Biochemist: The target is the bacterial nitrogen fixation protein NifX: MNTKITVEGDRSMNDAMKVAFATKDMEEINAHFGGAREFVVYNVSKEGFSLCEVIKTDTTGIEDDDKTDFRVRALRGVNIMYCESIGGTAAAKVIRAGIHPMKVNEPTLIEDILKSLVAMINSNPPPWIKRIIHMQTEHDIRQDRWAEGE

The starting binder is a nanobody: QVQLVESGGGLVQPGGSLRLSCAASGFTFSDYDMNWVRQPPGKGLEWVSDINWLGAVTTYADSVEGRFTIIRDNDKKMVYLQMTSLKTEDTAVYYCARGSNLLLSPDWMEGLDYEGQGTQVTVSS

How does it sit?

Structural biologist: Numbering each chain sequentially, binder Trp53, Leu54 and Val57 cover a patch around target Ile86, Ala91 and Ile95, while binder Asp31 pairs with target Lys103. Binder residues 102 to 108 stretch from target Val104 to the proline-rich segment after Asn124. These structures, and every shift in binding, are predictions, not measurements.

Biochemist: Is binding impaired by L102T?

Structural biologist: No, it's predicted to be preserved. Leu102 rests against target Val104, Glu106 and Ile113, while the smaller threonine keeps only Ile113. Those extra contacts seem dispensable, but with no gain, the starting design remains the parent.

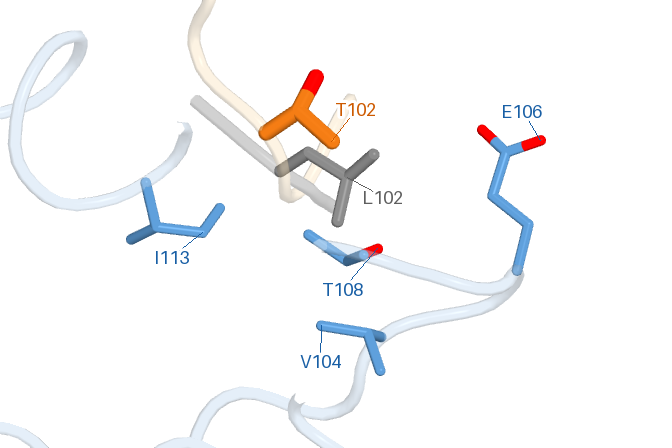
L102T beside target Val104, Glu106, Thr108 and Ile113, with the old side chain gray, the new orange and the target blue. The close-ups each come from a single predicted structure, whose polar contacts are dashed; a bond that most other predictions lack is treated as absent in the text.

Biochemist: Will the target be bound less tightly after V57L/S105N?

Structural biologist: No, more tightly, by prediction, so this candidate becomes the parent. Leu57 keeps valine's contact with target Ile95 and also reaches His100. Binder Asn105 only grazes target Ser116 and Met120, much as serine grazes Met120. Leucine's reach is a plausible cause, but neither replacement is isolated.

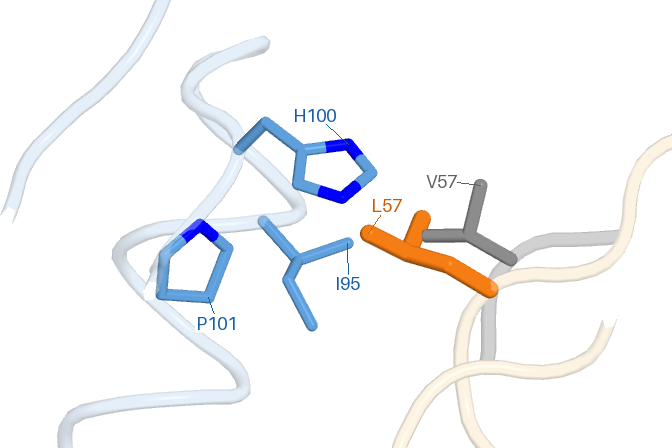
V57L with target Ile95, His100 and Pro101.

Biochemist: Your verdict on D107Y: a help, a hindrance, or neither?

Structural biologist: A predicted hindrance. Asp107 hydrogen-bonds to target Asn124, whereas tyrosine merely brushes Ser123. Binder Pro106 and Trp108 also lose their backbone-to-backbone bonds with Asn124, and gains elsewhere apparently don't compensate.

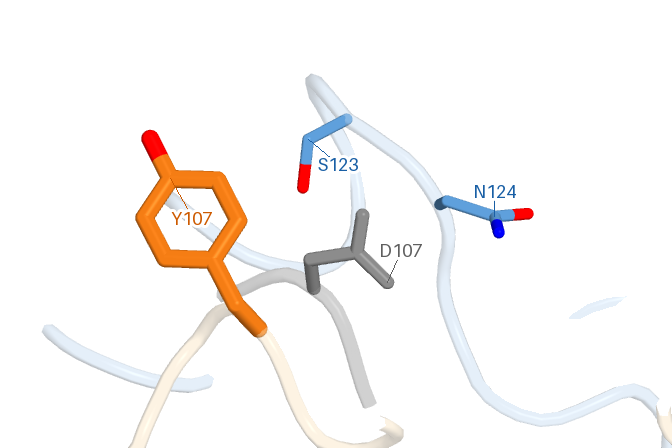
D107Y with target Ser123 and Asn124.

Biochemist: How does L102T affect recognition in the current parent?

Structural biologist: Modelled recognition improves, and this becomes the parent. Thr102 gives up target Glu106 and Ile113, keeps Val104, and adds a backbone hydrogen bond to Tyr82. Binder Leu104 also gains target Asp112. The same replacement is neutral in the starting design, so its value seems to depend on how the surrounding loop settles.

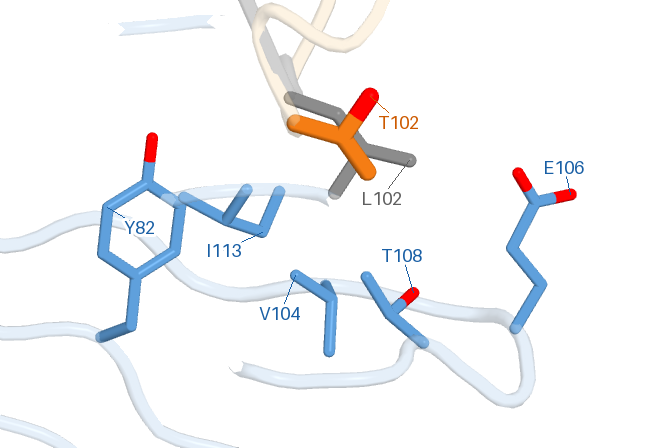
L102T with target Tyr82, Val104, Glu106 and Ile113.

Biochemist: Would L57Y/N105S make the binder better?

Structural biologist: Probably not; predicted binding is far worse. Tyr57 retains target Ile95 and His100 and adds hydrogen bonds to the backbone of Ile95 and Ile99, while binder position 105 stays peripheral. However, binder Trp53 loses target Ala91, and Thr102 loses its bond to target Tyr82. The ring may displace its neighbours, though the return to serine could also matter.

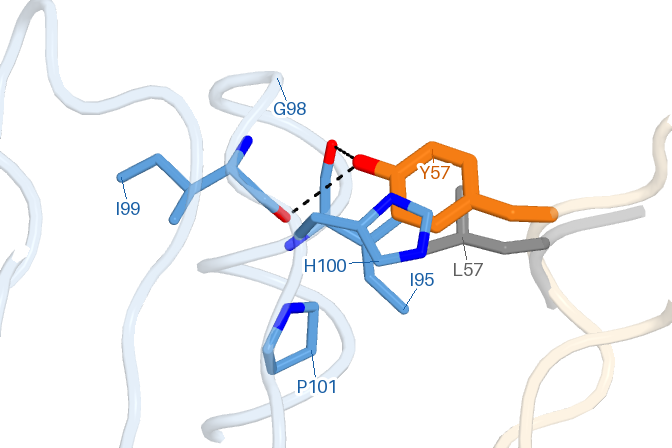
L57Y with target Ile95, Ile99 and His100.

Biochemist: Does L104Y weaken the interaction?

Structural biologist: Yes, it's expected to. Leu104 nestles among target Thr108, Asp112 and Ile113, with its backbone bonded to Ser116. Tyrosine keeps only Asp112, suggesting that a long, flat ring fits here less well than branched leucine.

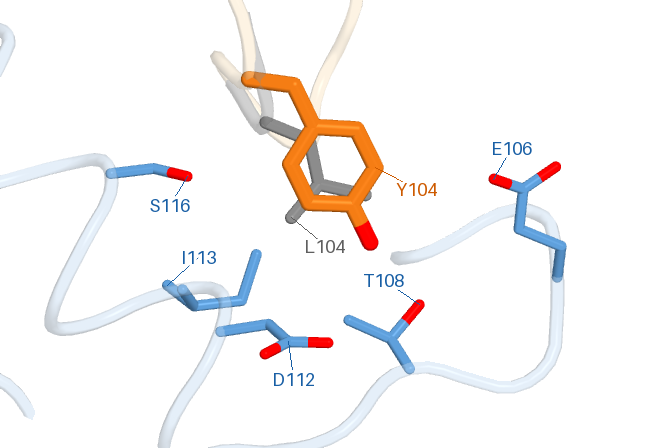
L104Y with target Thr108, Asp112, Ile113 and Ser116.

Biochemist: Is binding impaired by W53Y?

Structural biologist: Yes, severely, in the prediction. Trp53 spans target Ile86, Ala91, Pro101 and Lys103, while tyrosine reaches only Lys103. Binder Tyr32 also loses its hydrogen bond to target Asn105. This largely nonpolar surface probably needs the breadth of tryptophan's double ring.

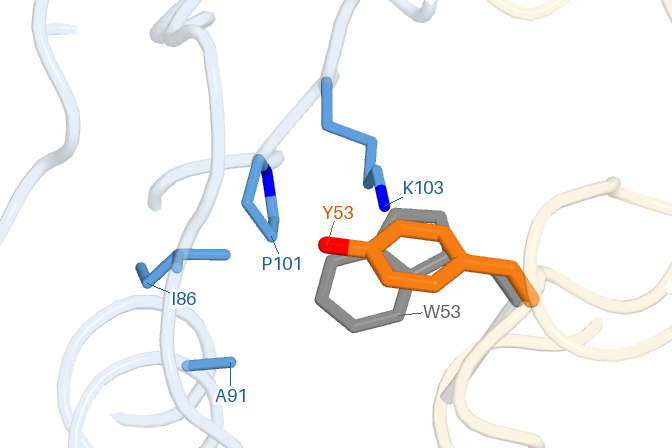
W53Y with target Ile86, Ala91, Pro101 and Lys103.

Biochemist: Will the target be bound less tightly after W53Y/L104Y?

Structural biologist: Yes, far less tightly, as computed. Tyr53 again holds only target Lys103, and Tyr104 just skims Thr108, Asp112 and Ser116. Hydrogen bonds to target Asn124 return without rescuing the candidate. Each replacement is also unfavourable alone, consistent with lost packing at both sites.

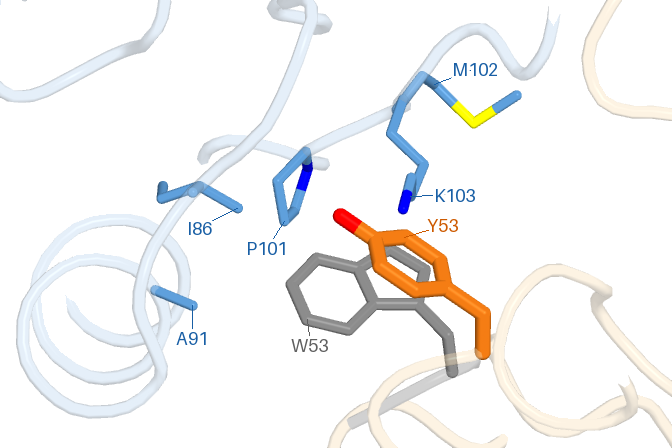
W53Y with target Ile86, Ala91, Pro101, Met102 and Lys103.

Biochemist: Is N101I a help, a hindrance, or neither?

Structural biologist: A large predicted hindrance. Binder Asn101 hydrogen-bonds to target Asn105; isoleucine can only lean on that residue and Val104. Binder Tyr32 loses its bond to the same asparagine, and Trp53 loses target Ala91. Nonpolar contact seems a poor substitute for polar pairing here.

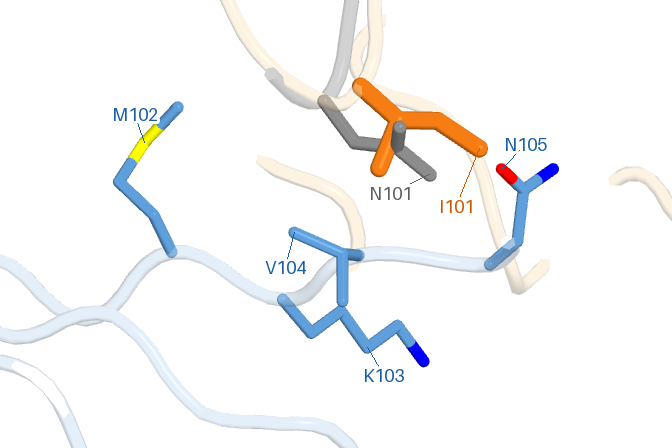
N101I with target Lys103, Val104 and Asn105.

Biochemist: What does L104T do to recognition?

Structural biologist: Modelled recognition suffers greatly. Threonine loses leucine's contacts with target Thr108, Asp112 and Ile113 and scarcely reaches Ser116. Binder Thr102 also lets go of target Tyr82 and Val104. With threonine apparently too short and tyrosine too bulky, shape looks important here.

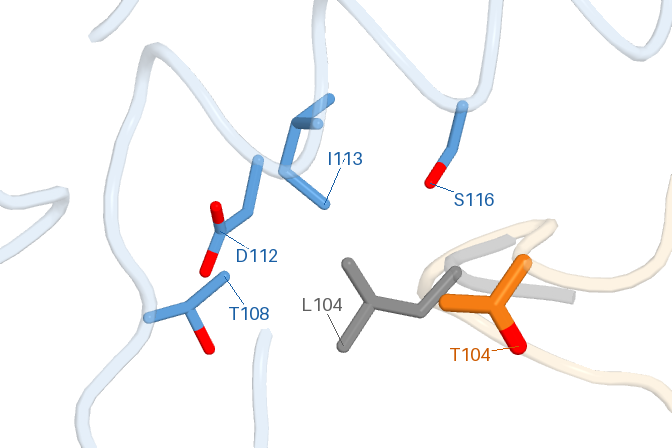
L104T with target Thr108, Asp112, Ile113 and Ser116.

Biochemist: Would L54F make the binder better?

Structural biologist: Probably, yes; predicted binding improves, making this the parent. Leu54 touches target Ala91 and Ala92, and phenylalanine extends that to Gly88 and Ile95. Glycine and alanines leave this helix face fairly open, which likely suits a broad ring.

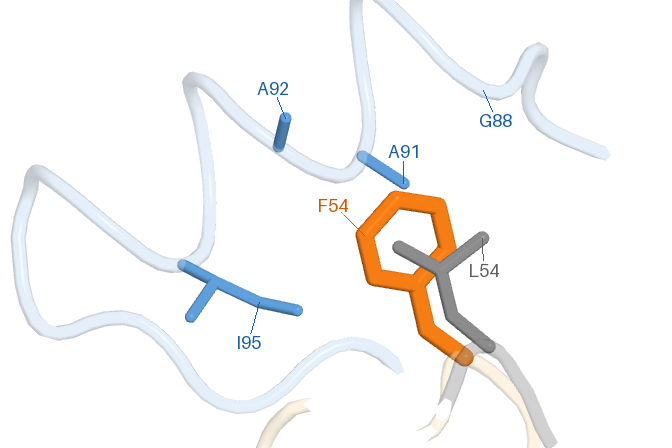
L54F with target Gly88, Ala91, Ala92 and Ile95.

Biochemist: Does F54L/L57F weaken the interaction?

Structural biologist: Yes, the computed interaction is much weaker. Leu54 keeps target Ala91 and Ile95 but gives up Gly88 and Ala92. Phe57 adds target Ile99 to leucine's Ile95 and His100. Undoing the gain at 54 probably contributes, but the contacts don't explain so large a drop.

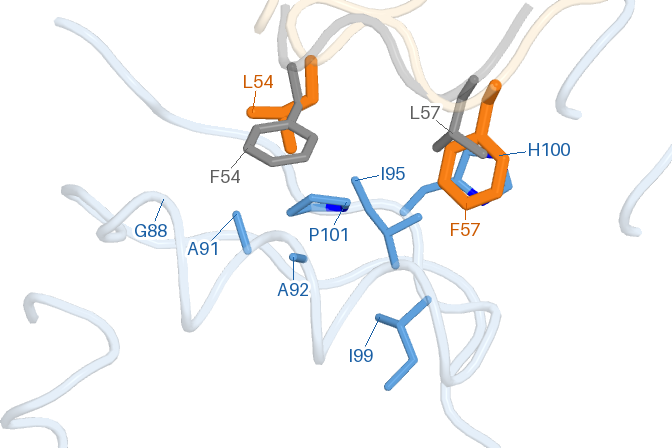
F54L/L57F with target Gly88, Ala91, Ala92, Ile95, Ile99 and His100.

Biochemist: Is binding impaired by N101F?

Structural biologist: Yes, it's predicted to be heavily impaired. In this parent, Asn101 hydrogen-bonds to the backbone of target Lys103. Phenylalanine instead lies against target Val104, Asn105 and Glu106, while binder Thr102 and Leu104 lose contacts. As with isoleucine, removing a polar anchor seems to unsettle other residues.

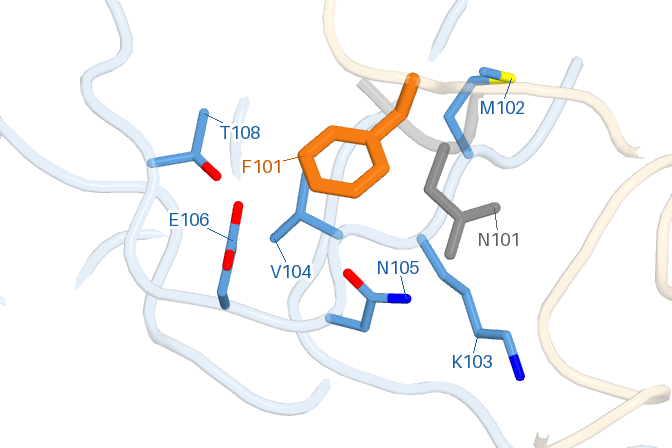
N101F with target Lys103, Val104, Asn105 and Glu106.

Biochemist: Will the target be bound less tightly after Y32P/T102V?

Structural biologist: Yes, much less tightly in the model. Pro32 has no lasting contact to replace tyrosine's bond with target Asn105. Val102 trades target Tyr82 and Val104 for Thr108, and binder Asn101 loses its bond to target Lys103. The missing hydrogen bonds may explain it, but either replacement could be responsible.

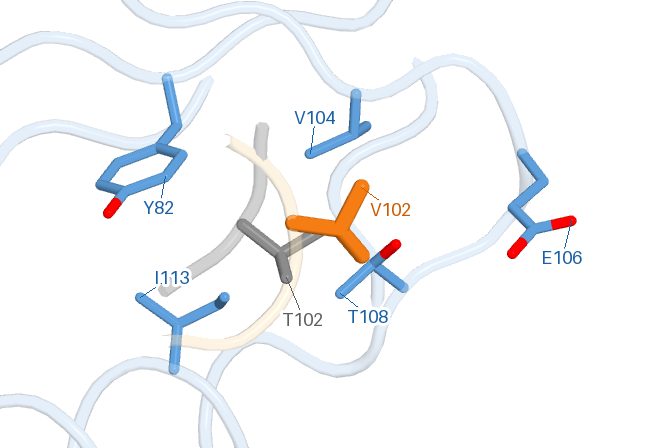
T102V with target Tyr82, Val104 and Thr108.

Biochemist: Your verdict on Y32D?

Structural biologist: A hindrance, by prediction. Tyrosine's hydrogen bond to target Asn105 disappears, and aspartate finds no stable partner on the target. Though polar, it is probably too short to bridge the gap.

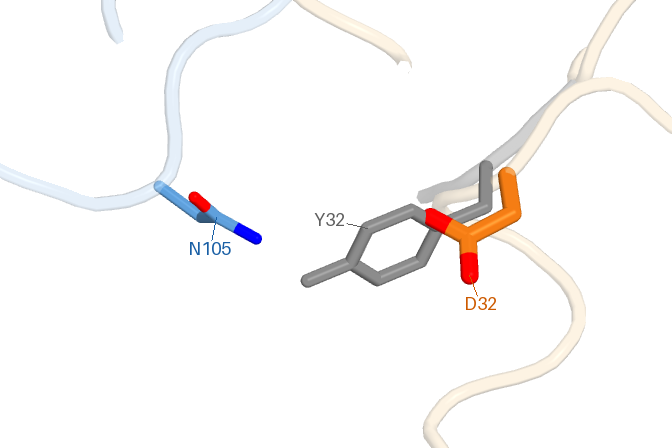
Y32D with target Asn105.

Biochemist: Which design comes out best?

Structural biologist: The one carrying L54F/V57L/L102T/S105N, with a confidently modelled interface and far better predicted binding than the start: QVQLVESGGGLVQPGGSLRLSCAASGFTFSDYDMNWVRQPPGKGLEWVSDINWFGALTTYADSVEGRFTIIRDNDKKMVYLQMTSLKTEDTAVYYCARGSNTLLNPDWMEGLDYEGQGTQVTVSS

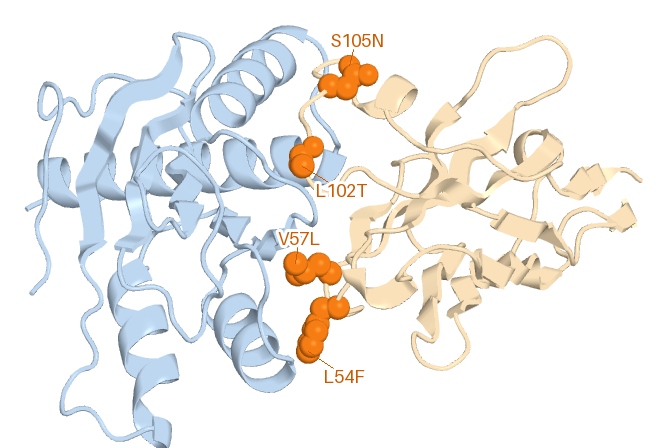
The final complex, with the target pale blue, the binder pale orange and side chains that differ from the start as orange spheres.

Biochemist: So what does this target want from a binder?

Structural biologist: The predictions favour broad aromatics at binder positions 53 and 54, tryptophan and phenylalanine, over the patch around target Ala91. They favour leucine at 104, against target Thr108, Asp112 and Ile113, and at 57, beside target Ile95 and His100, though the latter's benefit is seen only alongside binder Asn105.

Polar contacts complete the fit: binder Tyr32 and Asn101 bond along target residues 103 to 105, and Thr102 helps once V57L/S105N is present. The predictions disfavour hydrophobic replacements at 101, tyrosine at 53, 104 or 107, and short side chains at 32 or 104. Rings at 57 are suspect too, although they appear only in paired replacements.